The target was the peptidase M10 serralysin C-terminal domain-containing protein from Oscillatoriaceae.

Target sequence: MTVGHAKSERVFGAEGADRFFVTSGGNNIMTGGAGADQFWIASAEIPDSANIITDFFSGEDVIGIAGLGIGFDDLTITDGDLGAVISANGSDLAIVTNLSADLVANQDYFVFV

Starting minibinder sequence: DLEKLIKVLKILVKAGLMPKELAENIVKAVKEGRGKEIEKEYPYWIIIVPKKENAEEKARPGSNIYIILGDTVIIVTPQ

The two are predicted to dock like this:
Amino acid sequence: MTVGHAKSERVFGAEGADRFFVTSGGNNIMTGGAGADQFWIASAEIPDSANIITDFFSGEDVIGIAGLGIGFDDLTITDGDLGAVISANGSDLAIVTNLSADLVANQDYFVFV
Amino acid sequence: DLEKLIKVLKILVKAGLMPKELAENIVKAVKEGRGKEIEKEYPYWIIIVPKKENAEEKARPGSNIYIILGDTVIIVTPQ
């Protein structure tokens, strides 16, 4: 099974504290690498399909959601086939492939603006 | 899509997550289809690459910003 689309949807961060902003769409595969990274998985609109985080590091990285008018209590975080699935209002925003839902479901890992 | 980029950048500026001047330079670079336009005035380069390329090969050490816009990645990398 191809994670994301066949058109090389992967973006790898360099070493350092990096910030990834997805403007629209989904199936973007983000690997932050070393450092305290920020994954802004939805900005201004719900993505058409979940974006993918491959290496979320608890206690260092954060997940950002911008411009949707929602908070942590609006999220549903469940275990899916590929990893922890983060959803809002029945739409999947992201999949964290290296962690289970109970490890991702921590409001301290999320930033809402 | 330039309209979507501008909408996102406005939200980030309002939230204090990005300086307004940086957001303006990003929009300018995308409109012109060229990176590295404003390097002398800022402590960073703006690089525009296809998503299929290794973005980390273009990024310099330090804190980088990666903006994913369709099949394109905009990289704000320290000088």

All structures and outcomes described here were predicted by computation, and none was measured in an assay.

## Mutant 1: I67L

The I67L swap was expected to leave binding as it was. In the binder's third strand, isoleucine and leucine both rested against target F21, suggesting that either hydrophobic shape suited the ring. The starting design remained the parent sequence.

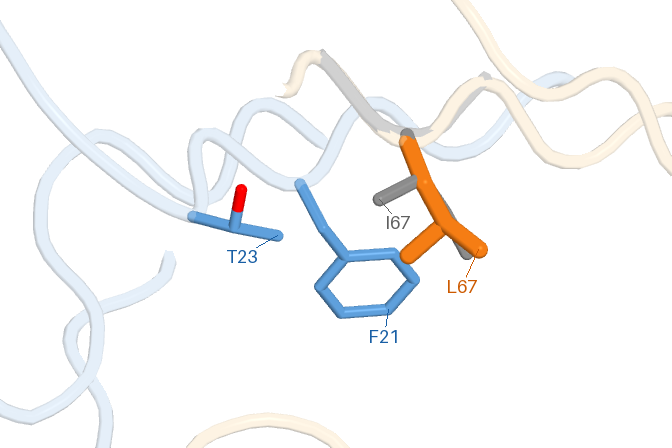
I67L near target F21 and T23, with the old side chain gray, the new one orange and target residues blue. Here and below, any dashes link polar atoms that lie close in one sampled model; the discussion ignores those that don't recur across predictions.

## Mutant 2: G33A

For the G33A mutant, predicted affinity improved. Neither residue at this second-helix position made steady contact with the target, although binder K4 gained packing against target E45. Alanine favors helices more than glycine does, so it may have steadied the fold. G33A entered the parent sequence.

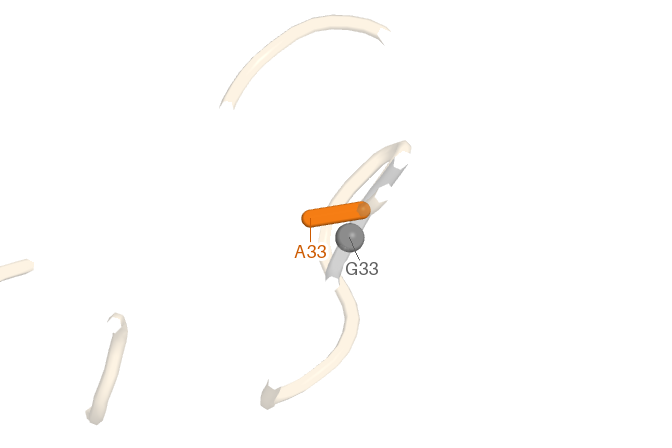
G33A, with no target residue close enough to be drawn.

## Mutant 3: R34E/S63D

Engineering in R34E/S63D made the binder a tighter predicted partner. Loop residue 34 had no steady target contact before or after. In another loop, D63 kept serine's hydrogen bond to the backbone of target A17 and added packing there. Binder K52 replaced K51 in bonding to target N28, while binder Y66 lost its bond to the target A14 backbone. Neither swap could be credited alone, and both were carried forward.

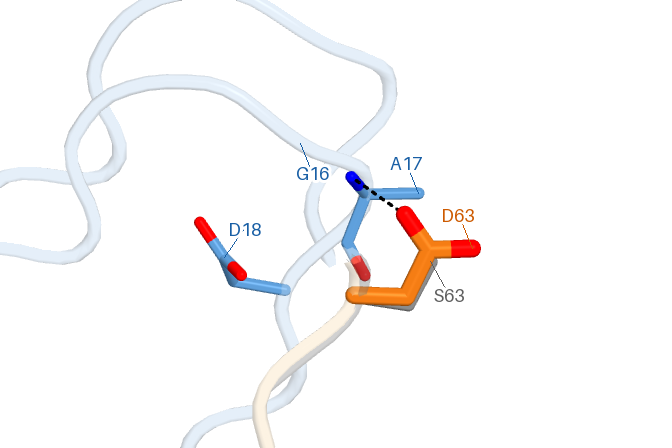
S63D beside target G16, A17 and D18.

## Mutant 4: L12I/K14A/A59T

With L12I/K14A/A59T, the modelled association seemed to deteriorate. In the binder's first helix, I12 still met target F21, and position 14 still lacked a steady contact. Loop residue T59 reached target A14, where alanine had only grazed target F12, but binder L17 lost contact with target V113. These changes did not single out a responsible swap.

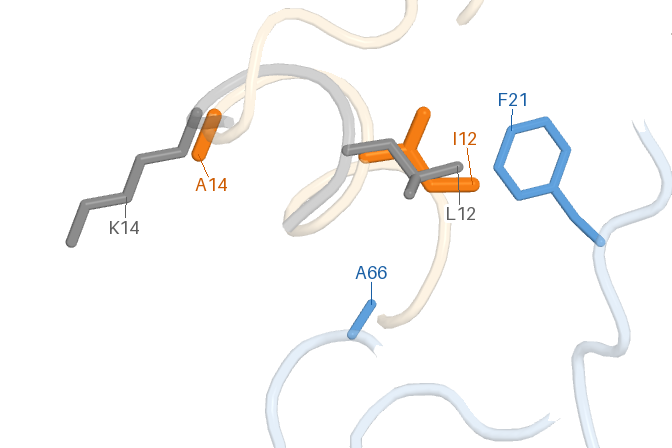
L12I and K14A with target F21 and A66.

## Mutant 5: Y66H/V73A

Y66H/V73A registered as a large predicted regression from the parent sequence. Y66, in the third strand, had lain against target V11, G13, D18 and F20 and hydrogen-bonded to the target F12 backbone. Histidine preserved the backbone pairing with target R19 and F21, but its side chain reached only V11 and F20. In the fourth strand, A73 gave up valine's contact with target V11, and binder I68 also lost packing. The smaller side chains probably left this surface poorly covered.

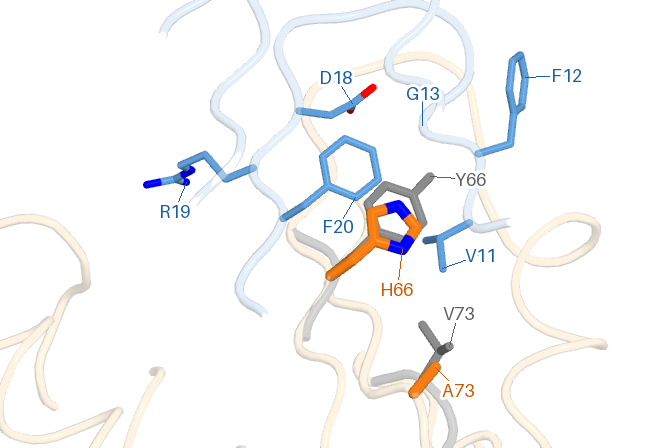
Y66H and V73A among target V11, F12, G13, D18, R19 and F20.

## Mutant 6: D63W

D63W was flagged in the prediction as probably far looser than the parent sequence. Aspartate had fitted against target A17 and bonded to its backbone, whereas the tryptophan mutant could not be placed reliably. The loop may have lacked room for so large a ring, though no dependable contacts were available to show it.

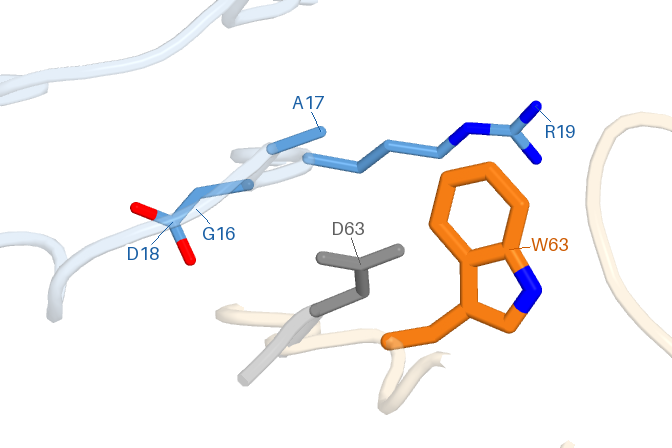
D63W near target G16, A17, D18 and R19.

## Mutant 7: L12S/E56D

L12S/E56D was expected to weaken binding greatly. Serine only brushed target F21, which leucine had packed against. In the third helix, D56 still met target F12 but lost glutamate's salt bridge to target R10, plausibly because it was one carbon shorter. A hydrophobic contact and a charge pair were thus compromised together, and their costs could not be separated.

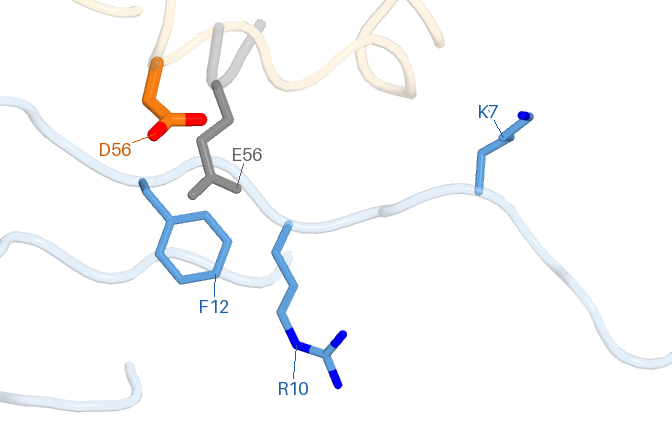
E56D with target K7, R10 and F12.

## Mutant 8: V8T

For the V8T mutant, computed affinity held steady. Threonine, similar in shape to valine, preserved the first helix's contacts with target T23 and S43. These polar neighbors apparently tolerated a hydroxyl without rewarding it, and the parent sequence kept valine.

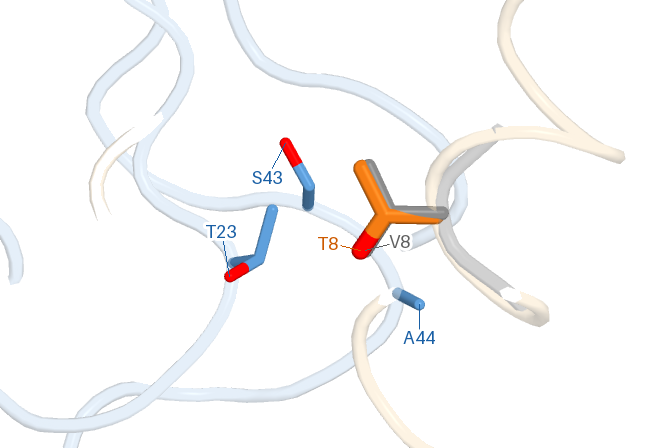
V8T beside target T23, S43 and A44.

## Mutant 9: G70N

Introducing G70N gave the target a looser predicted partner. The backbone of this loop glycine had hydrogen-bonded to target S24. Asparagine lost that bond and only skimmed target S24, G25 and N28. Glycine may have allowed a backbone turn that was harder to make with a side chain attached.

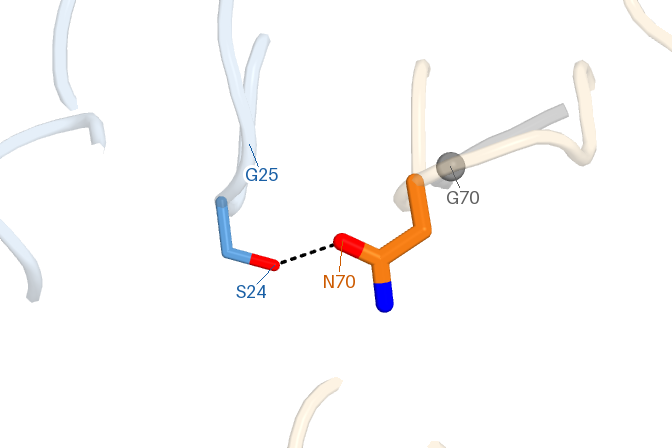
G70N near target S24 and G25.

## Mutant 10: K7R/E56L

With K7R/E56L, the computed association seemed to weaken. In the binder's first helix, R7 retained contact with target A44 and added a salt bridge to target E45. L56 stayed against target F12 but, being uncharged, could not pair with target R10. As with L12S/E56D, loss of that bridge accompanied a decline, which suggested its value without isolating it.

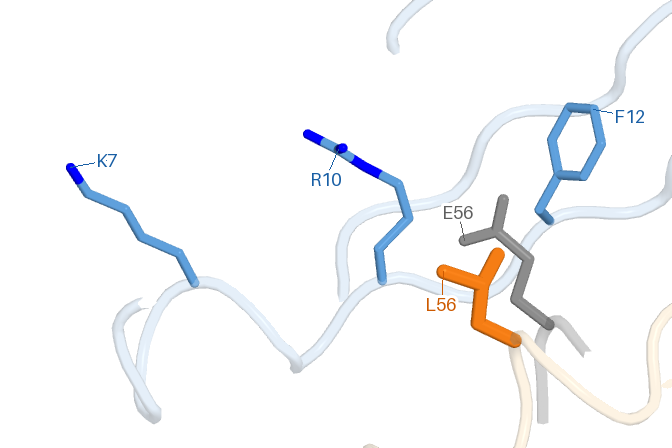
E56L with target K7, R10 and F12.

## Mutant 11: N25E/E53K/A59T

N25E/E53K/A59T went down as a predicted step back from the parent sequence. Before and after, second-helix residue 25 made no steady contact and third-helix residue 53 merely grazed target S8. T59 gained a hydrogen bond to the target F12 backbone and packing against target A14, while binder I67 lost contact with target F21. That loss or the altered charges may have outweighed the gains, but the contacts did not settle the matter.

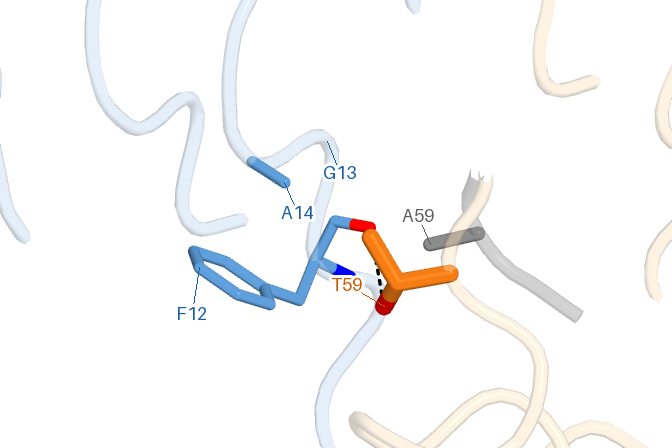
A59T beside target F12, G13 and A14.

## Mutant 12: E53S/I68M

The prediction marked E53S/I68M as probably looser than the parent sequence. S53 lost a glancing contact with target S8. In the third strand, M68 kept isoleucine's backbone bonds and its contacts with target V11, V22, N28 and M30, and also reached target F20. The contacts therefore did not explain the decline, though a flexible methionine generally costs more to hold still.

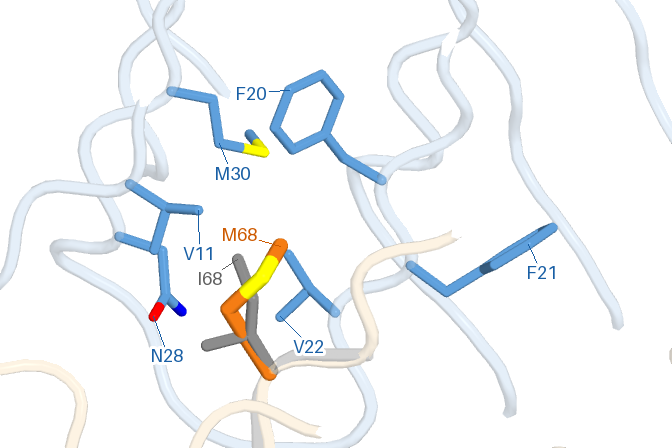
I68M among target V11, F20, F21, V22, N28 and M30.

## Mutant 13: I68K/L69V

I68K/L69V was expected to weaken binding severely. K68 maintained the strand pairing but left target V22 and M30, lying instead against target E9, V11 and N28 and hydrogen-bonding to N28. Its neighbor V69 packed against target T23, which leucine had scarcely reached. The likeliest cost was that charged lysine vacated a hydrophobic patch, although the swaps were not tested separately.

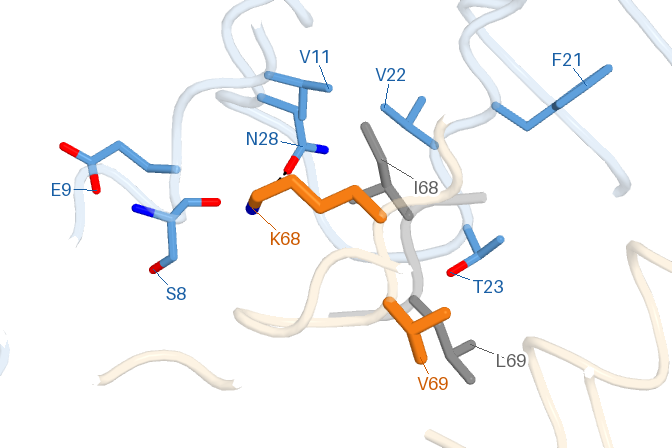
I68K and L69V with target residues including E9, V11, V22, T23 and N28.

## Mutant 14: L12K

For the L12K mutant, predicted affinity declined sharply. Lysine retained leucine's contact with target F21 and even added a hydrogen bond to target S43. That bond probably could not repay the cost of drawing a charge out of water into hydrophobic surroundings. The result agreed with the poor showing of the mutant carrying polar S12.

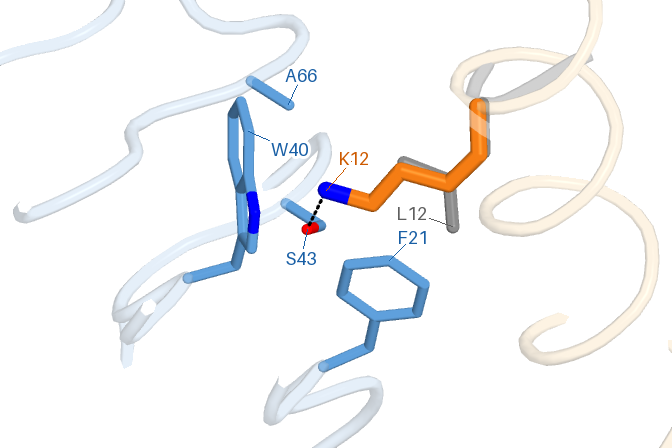
L12K among target F21, W40, S43 and A66.

## Mutant 15: D63T/I68M

Once D63T/I68M was built in, the binder became a looser partner in the prediction. T63 lost aspartate's hydrogen bond to the target A17 backbone and made only faint contact there. M68 again reached target F20, this time giving up target V11. Both mutants carrying M68 had fared worse, but each included a second swap that could have contributed.

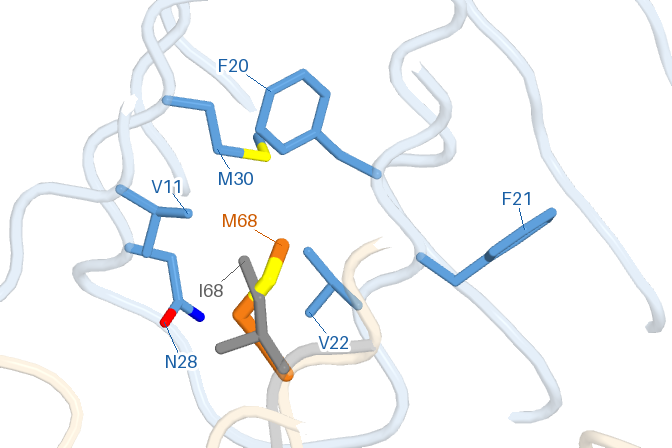
I68M surrounded by target V11, F20, F21, V22, N28 and M30.

## Mutant 16: L12I/P50V/A59T

With L12I/P50V/A59T, the modelled association seemed to improve. I12 kept the contact with target F21, and second-strand residue 50 made no steady contact as either proline or valine. T59 hydrogen-bonded to the target F12 backbone and settled against target G13 and A14. Binder Y66 gained a bond to the target G13 backbone, while binder L17 again lost target V113.

Because L12I/K14A/A59T had fared worse on the same parent sequence, the difference lay in adding V50, keeping K14, or both. Valine suits strands better than proline and may have supported the fold. All three swaps were carried forward.

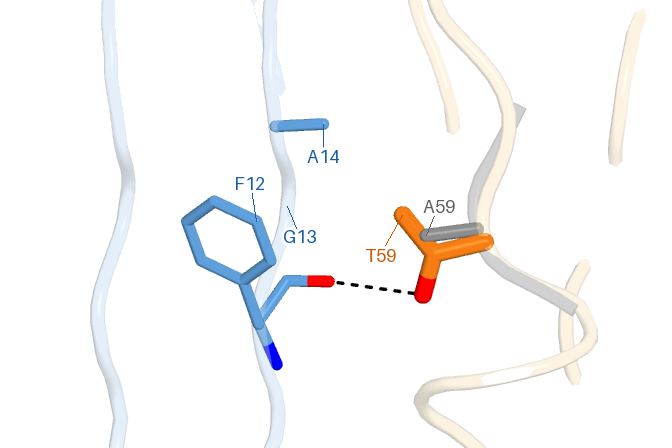
A59T alongside target F12, G13 and A14.

## What the predictions favored

The best design was mutant 16, which carried L12I/G33A/R34E/P50V/A59T/S63D and was predicted to bind far better than the starting design.

Final sequence: DLEKLIKVLKIIVKAGLMPKELAENIVKAVKEAEGKEIEKEYPYWIIIVVKKENAEEKTRPGDNIYIILGDTVIIVTPQ

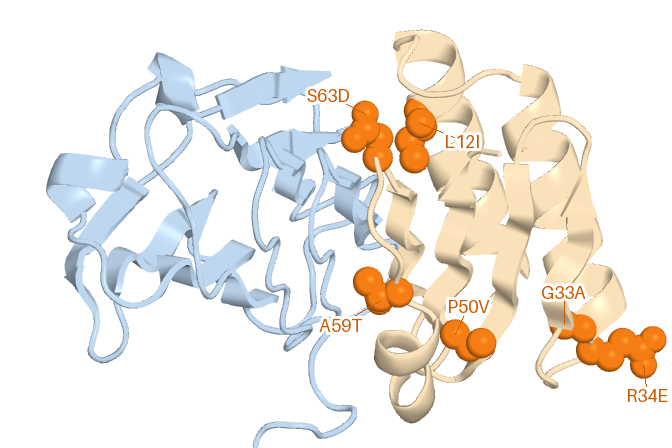
The final complex, with the target pale blue, the binder pale orange and side chains that differ from the start as orange spheres.

The predictions favored a binder strand, residues 64 to 68, paired backbone to backbone with target R19, F21 and T23. Along it, the preferred side chains were a large aromatic at 66 and isoleucine at 68, supported by V73 against target V11. Target F21 was best covered by aliphatic residues at binder positions 12, 65 and 67, with leucine or isoleucine acceptable at 12 and 67.

Around this core, the favored binder had E56 to reach target R10, D63 to bond to the target A17 backbone, and G70 to bond to target S24. T59 added contacts with target residues 12 to 14, but accompanied an improvement in only one combination. Away from the interface, residues suited to their secondary structure appeared helpful, namely A33 and possibly V50.

The predictions disfavored charged or polar residues at 12, lysine or methionine at 68, smaller side chains at 66 and 73, tryptophan at 63, asparagine at 70, and loss of the salt bridge at 56, although several of these lessons rested on combined swaps. An added hydrogen bond or salt bridge was no guarantee of better predicted binding.